The target is a cysteine dioxygenase family protein from Bacteroidota, possibly a single domain of it. The site is a stretch of β-strands and neighbouring helices, bound in the model by an antibody Fv.

Target: MQAISSIEELVEVLPHCSGTEFIDITKKLSLGPDDLEPFAHWDEDSYTRNCVSRNDDYELILLCWEPGQETPIHCHNGEECWVYSVQGDLEERRFKLIDEQKDQDDLKETRRAMMREGRVAYMNDDMGFHSLHNLSEERAMTLHLYVSPIDSCRVYDEEEECFVRKEMQYTSFEGDLLED

Starting Fv: VH: QVQLVQSGAEVKKPGASVKVSCKASGYTLKVLSSHWVRQAPGQGLEWMGTIDLENGVTNYAQKFQGRVSMTRDTSTSTVYMELSSLRYEDTAVYYCARDDDELPSPYFDIWDVALLYWGQGTLVTVSS VL: QSVLTQPASVSGSPGQSITISCTGTSSNLLFFFFISWYQQHPGKAPKLMIYEVDERPSGVSSRFSGSKSGNTASLTISGLQAEDEADYYCFSNDSDDELVFGGGTKLTVL

Here is the predicted structure of the unmutated complex.
Amino acid sequence: MQAISSIEELVEVLPHCSGTEFIDITKKLSLGPDDLEPFAHWDEDSYTRNCVSRNDDYELILLCWEPGQETPIHCHNGEECWVYSVQGDLEERRFKLIDEQKDQDDLKETRRAMMREGRVAYMNDDMGFHSLHNLSEERAMTLHLYVSPIDSCRVYDEEEECFVRKEMQYTSFEGDLLED
Amino acid sequence: QVQLVQSGAEVKKPGASVKVSCKASGYTLKVLSSHWVRQAPGQGLEWMGTIDLENGVTNYAQKFQGRVSMTRDTSTSTVYMELSSLRYEDTAVYYCARDDDELPSPYFDIWDVALLYWGQGTLVTVSS
Amino acid sequence: QSVLTQPASVSGSPGQSITISCTGTSSNLLFFFFISWYQQHPGKAPKLMIYEVDERPSGVSSRFSGSKSGNTASLTISGLQAEDEADYYCFSNDSDDELVFGGGTKLTVL
């Protein structure tokens, strides 16, 4: 029963895991805000995306959320996603497409629930789309593992009422803030 | 100690509707969702759908879409399942069941469901 | 038809161990990770025996254990007793975002 209590430990085991072996990793996670501080960046206009570690086989990013910040409804570009709340509770909302005809995509919200601090969620595109929301008065941090890098994904455009492909951008890379 | 008590048996004609209630006693503040499961005579268990008790969002099995409606009354800790356009094959025992957030789990997933509490069942008979 | 396949029946003698299988048809193994097992005696509501493949709720005998390999989950009952004679169901999600029970297995204790 070895806890994973540092980013260095996590990055060491990730290349050796596949499929259900990621479940064992999620049971051992014991990371707090202090362990992620070197990678954390905050922005008052939007949540931030901070690449912690990346190679051809996985992408590990830290999202930092001021109060009230949220993601759009999005997919994971065919990749598996694990989300661990390092700090704070987030509301997850899940959606399925009803009709993707023509220039509109009709969505059905299938569930909304509170992802509590220290808990892990799993998502893939067969399970649909989701959005995450920091509805609290406090900052939040979530650590995201993609079992292959996601450089673009479909994001729901509320004005056009359809999904559009969006190229993903980092706020920082391995702790270093990237220029606008 | 936590008990789910369902309404009594019903006899209905084809084409009618039935509404089964399920009231929790003991304490339900931490209950995440309520499920309905039926069992025809001599047959296995069949999941019908779920309702999230905090926000009322429902998810119905595709087989019952359009005929089933689930609602909740948080003030009385009661959930309802209504099945319309009844057929002879809807004759079954209908169970309510609830998961419990107090089971140890490192995971949060909407399909990580462990039906810990079960009602006594409600027999619905469809006959002419 | 259920996407979770169980044998229709299994049997064993008192004191033996038996295993009941539950096989999913989906290639996505993570859908079948969140599997639970239920025991049902005649005329009674089901009882949760195992959740999350191998976790036992409080009050369930350690004679009951769960495991999973590939697309197949297994419920093992050791030290078989007459009271274990019941129907057993696995329960999980399928690839269509629905929850589904297996077809059920009747355990007979001879």

All structures and binding effects here are computed, not measured. Antibody residues carry HC (heavy chain) or LC (light chain), numbered sequentially along each chain; unlabelled residues are the target's. Each round is compared with the reference, the best design so far.

Problem: HC D109, in CDR-H3, forms a salt bridge with R94, and LC L30, in CDR-L1, packs against I23 and Y122. Is HC D109G/LC L30F likely to gain or lose affinity?

Solution: Likely neither, so the reference stays. Glycine gives up the bridge, while phenylalanine adds W82 and HC W111 reaches M127. Either the bridge matters little or the added packing offsets its loss.

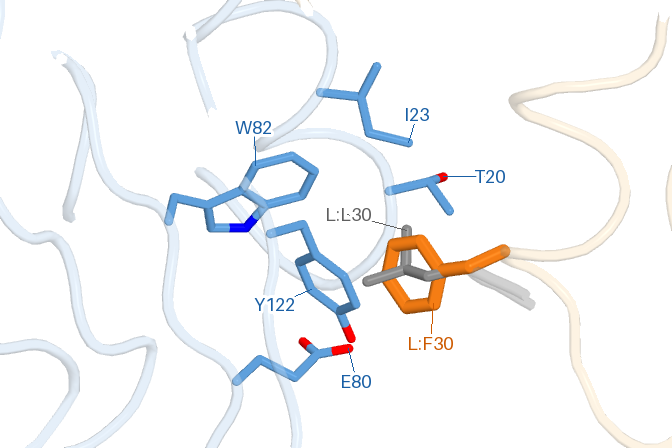
LC L30F near I23, W82 and Y122, with the old side chain gray, the new one orange and target residues blue. Throughout, dashed lines are the polar contacts of just the one model drawn; a bond that most other predictions lack is treated as absent in the text.

Problem: HC D52, in CDR-H2, has no steady contact. HC P106, in CDR-H3, rests on K27 and shares a backbone hydrogen bond with V120. How would you characterise HC D52E/P106A?

Solution: Neutral: predicted binding is unaltered, and neither mutation is kept. The longer glutamate reaches R111 for a salt bridge, perhaps too exposed to count for much. Alanine loses K27 but keeps the backbone bond.

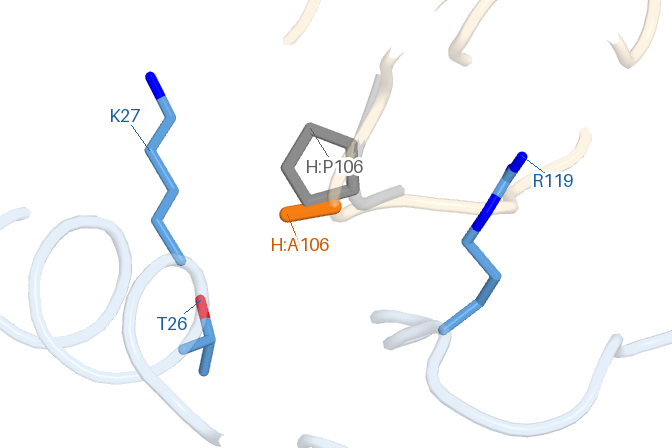
HC P106A with T26, K27 and R119.

Problem: HC S105 bonds to R119 through its backbone, beside HC P106 on K27 and V120. Does HC S105A/P106K help, hurt or do neither?

Solution: Neither, by prediction, and the reference stands. Lysine adds hydrogen bonds to the L29 and G118 backbones, while HC Y107 loses its bond to R119. Both mutated positions keep their backbone bonds, which may explain the tolerance.

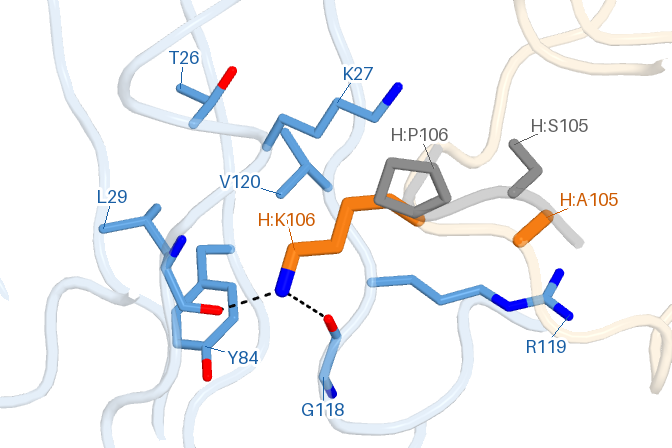
HC S105A/P106K with K27, L29, G118, R119 and V120.

Problem: HC F108 lies against A113, M114, M115 and R119, backbone bonded to V120, and LC F33 touches I23. Should HC F108P/LC F33L gain or lose affinity?

Solution: It likely loses affinity and is dropped. The model cannot place this variant confidently. Proline lacks both the aromatic ring and a backbone NH, so it plausibly disrupts pairing with the target strand, though the leucine cannot be excluded.

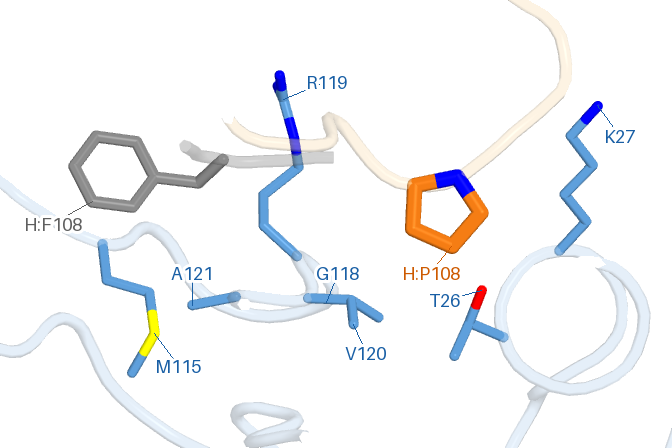
HC F108P laid onto the earlier design's pose, near M115, R119, V120 and A121.

Problem: HC F108 still lies along A113 to M115, and LC L30 against I23 and Y122. What is the effect of HC F108Y/LC L30I?

Solution: Favourable: predicted binding improves, making this the reference. Tyrosine keeps that packing and the V120 bond, and adds a hydrogen bond to E92. Isoleucine trades I23 for W82. A hydroxyl meeting a carboxylate is an attractive explanation, but the mutations share the credit.

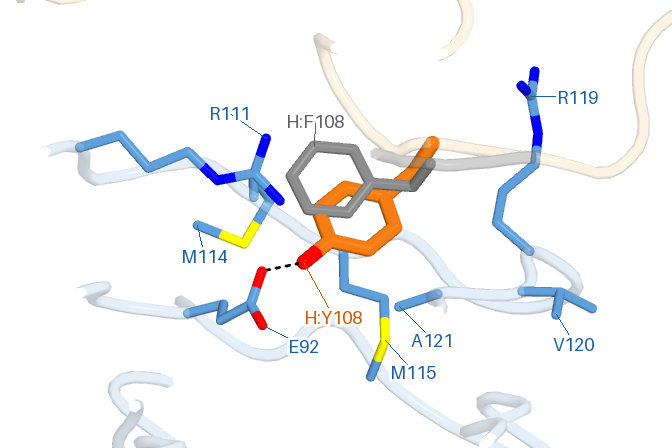
HC F108Y with E92, M114, M115, V120 and A121.

Problem: HC V57, in CDR-H2, packs against R111, and LC F33 now touches I23 and W82. How do you rate HC V57Q/LC F33L?

Solution: Neutral in the model, so nothing is carried forward. Glutamine keeps R111 and bonds to the R112 backbone, while leucine loses steady contact. That ring seems dispensable, which points to the proline as the earlier culprit.

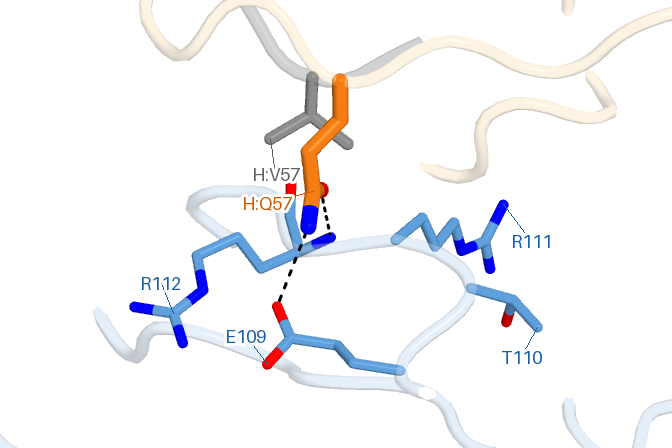
HC V57Q beside E109, T110, R111 and R112.

Problem: HC P106 holds its backbone bond to V120, and LC D97, in CDR-L3, touches K96. Is affinity likely to rise or fall with HC P106A/LC D97F?

Solution: Predicted affinity holds, as does the reference. Alanine keeps the bond and touches K27, while phenylalanine settles on M127 instead of K96. Again, the backbone at HC 106 appears to matter more than the side chain.

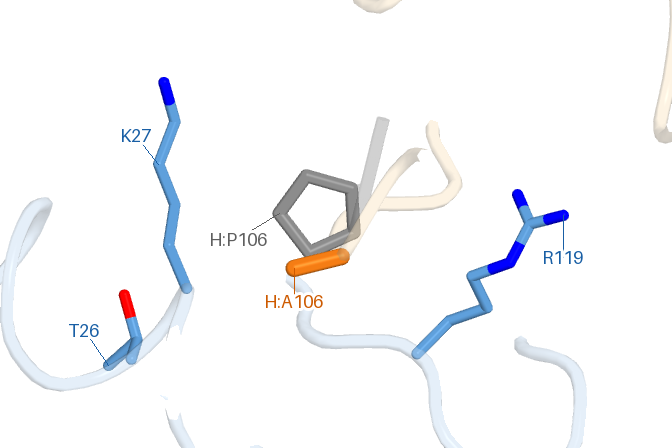
HC P106A near T26, K27 and R119.

Problem: HC D109 now bridges R94 and R111, while LC N28 only grazes E80, Y122, N124 and D126. How would you characterise HC D109N/LC N28L?

Solution: Neutral: computed binding is about the same, and both are set aside. Asparagine gives up the bridges for packing on A121 and Y122 and a bond to the Y122 backbone. Leucine finds no steady partner. As with glycine, the charge at HC 109 looks optional.

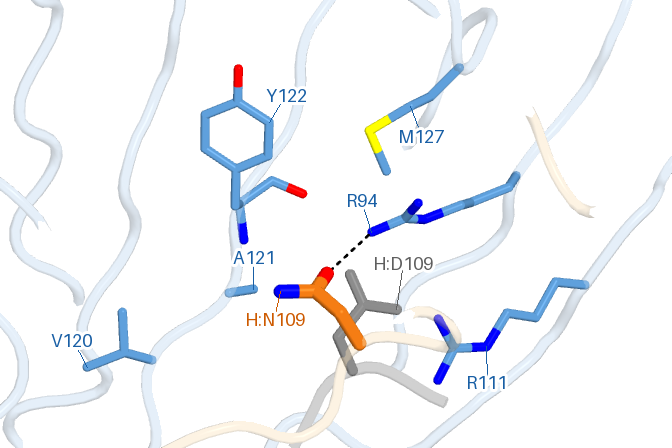
HC D109N with R94, R111, A121 and Y122.

Problem: HC Y107 hydrogen-bonds to T26, R119 and the I23 backbone, and packs against T26, K27 and V120. LC F33 touches I23 and W82. Does HC Y107R/LC F33G help or hurt?

Solution: It hurts badly in the prediction and is discarded. No reliable pose emerges. Arginine would replace a well-anchored ring with a positive charge near K27 and R119, and glycine may loosen CDR-L1. Either could contribute.

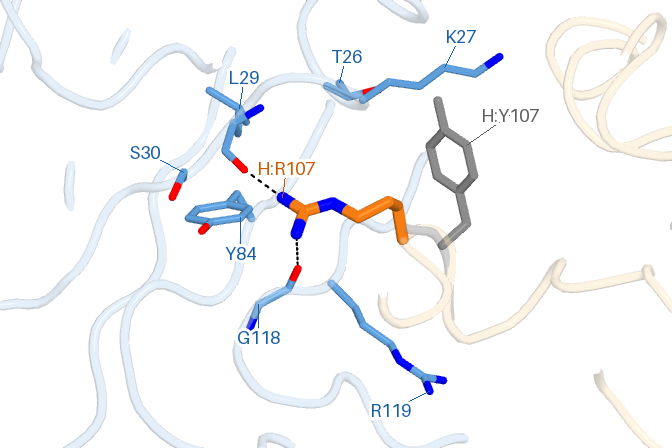
HC Y107R with T26, K27, G118 and R119.

Problem: HC V57 rests on R111, and LC L29 brushes T20. Would you expect HC V57I/LC L29E to gain or lose affinity?

Solution: A large gain is predicted, and this becomes the reference. Isoleucine spans E109, T110 and R111, glutamate packs against T20, and LC F31 meets M127, although an LC D54 bridge to K27 disappears. Fuller coverage of the strand may help, as may a polar residue replacing a little-used leucine.

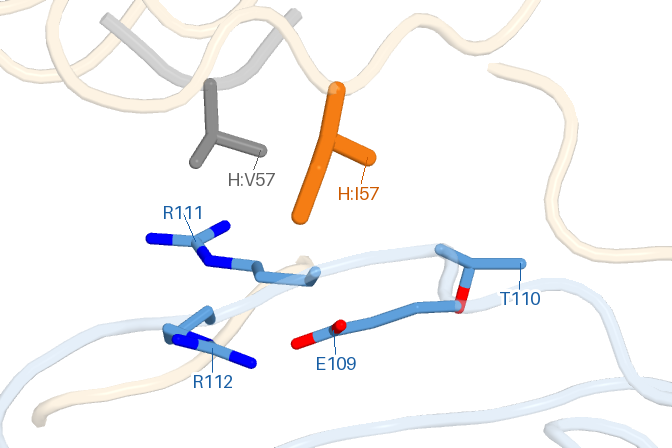
HC V57I against E109, T110 and R111.

Problem: HC N55, in CDR-H2, bonds to the R112 backbone, and LC F33 now lies on T20 and I23. What does HC N55R/LC F33Y do to binding?

Solution: Unfavourable: predicted binding suffers, so the reference stays. Tyrosine keeps the same partners. Arginine swaps the R112 bond for a salt bridge with E91, while HC I57 loses R111 and HC N59 its bond to T110. The bulkier residue may push CDR-H2 off the strand.

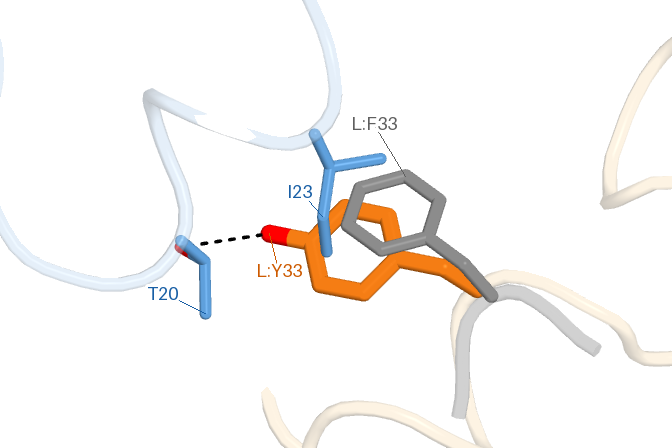
LC F33Y with T20 and I23.

Problem: HC I57 covers E109 to R111, and LC E29 sits against T20. How do you rate HC I57L/LC E29R?

Solution: It is predicted to hurt and is not kept. Leucine loses T110, and arginine leaves T20, merely skimming D126. Altered branching or reversed charge could be responsible.

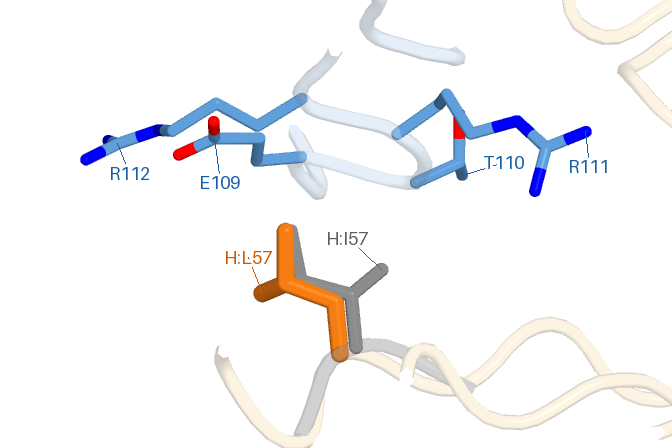
HC I57L near E109, T110 and R111.

Problem: HC W111, in CDR-H3, packs against M127, and LC F33 against T20 and I23. Is HC W111F/LC F33N likely to gain or lose affinity?

Solution: Likely to gain, and it becomes the reference. Phenylalanine reaches Y122 as well as M127, while asparagine retains only I23. The smaller ring may fit better, though neither mutation is tested alone.

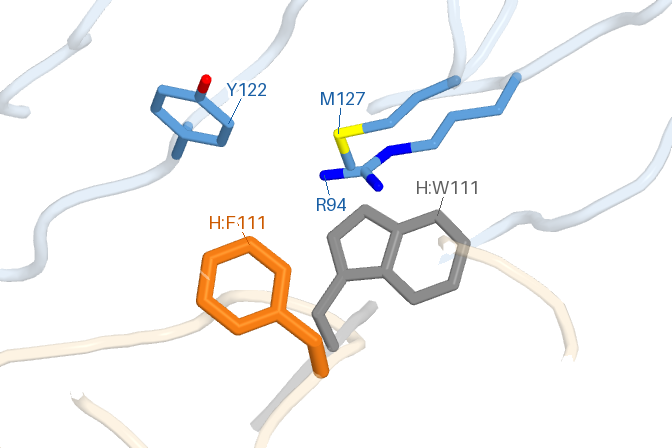
HC W111F with R94, Y122 and M127.

Problem: HC I57 spans E109 to R111, and HC F111 contacts Y122 and M127. How would you characterise HC I57L/F111H?

Solution: Unfavourable: modelled binding weakens, and the reference stands. Leucine again loses T110, and histidine makes no steady contact, perhaps being too polar for this patch.

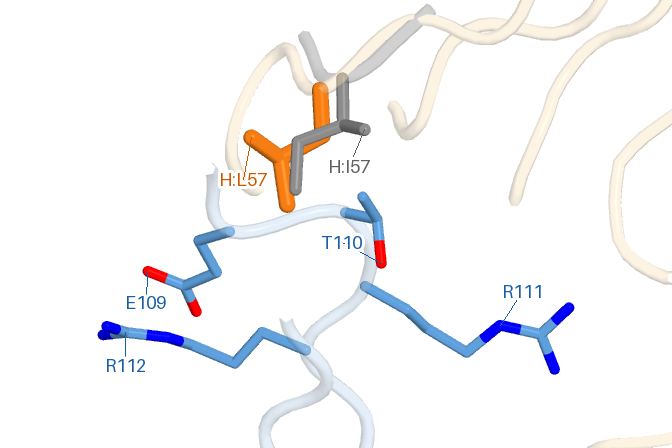
HC I57L alongside E109, T110, R111 and R112.

The best design carries HC V57I/F108Y/W111F and LC L29E/L30I/F33N. It has a confidently modelled interface and is predicted to bind far better than the start.

Final Fv: VH: QVQLVQSGAEVKKPGASVKVSCKASGYTLKVLSSHWVRQAPGQGLEWMGTIDLENGITNYAQKFQGRVSMTRDTSTSTVYMELSSLRYEDTAVYYCARDDDELPSPYYDIFDVALLYWGQGTLVTVSS VL: QSVLTQPASVSGSPGQSITISCTGTSSNEIFFNFISWYQQHPGKAPKLMIYEVDERPSGVSSRFSGSKSGNTASLTISGLQAEDEADYYCFSNDSDDELVFGGGTKLTVL

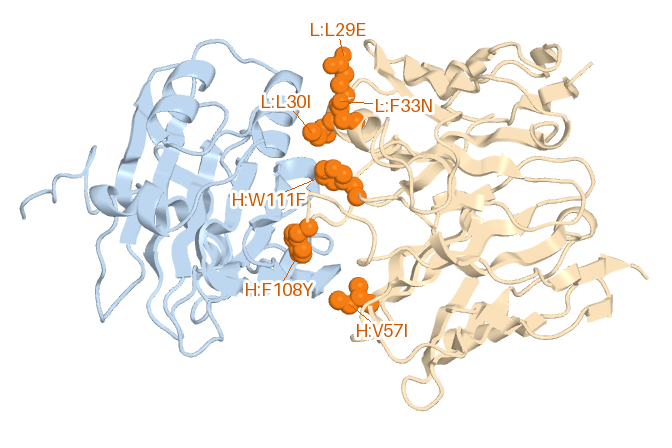
The final complex, target pale blue and binder pale orange, with side chains that differ from the start as orange spheres.

What does this target want? The predictions favour a CDR-H3 whose backbone pairs with V120 at HC 106 and 108, with tyrosine at HC 107 against I23, T26 and K27, and another at HC 108 reaching E92. Around that core they favour isoleucine at HC 57 along E109 to R111, asparagine at HC 55 bonding to R112, phenylalanine at HC 111 on Y122 and M127, isoleucine at LC 30 on W82 and Y122, and glutamate at LC 29 by T20. LC 33 needs no ring, and swapping salt bridges in or out brings no predicted gain.

Because mutations come in pairs, the warnings are inferences: avoid proline at HC 108, arginine at HC 55, HC 107 or LC 29, leucine at HC 57, histidine at HC 111 and glycine at LC 33.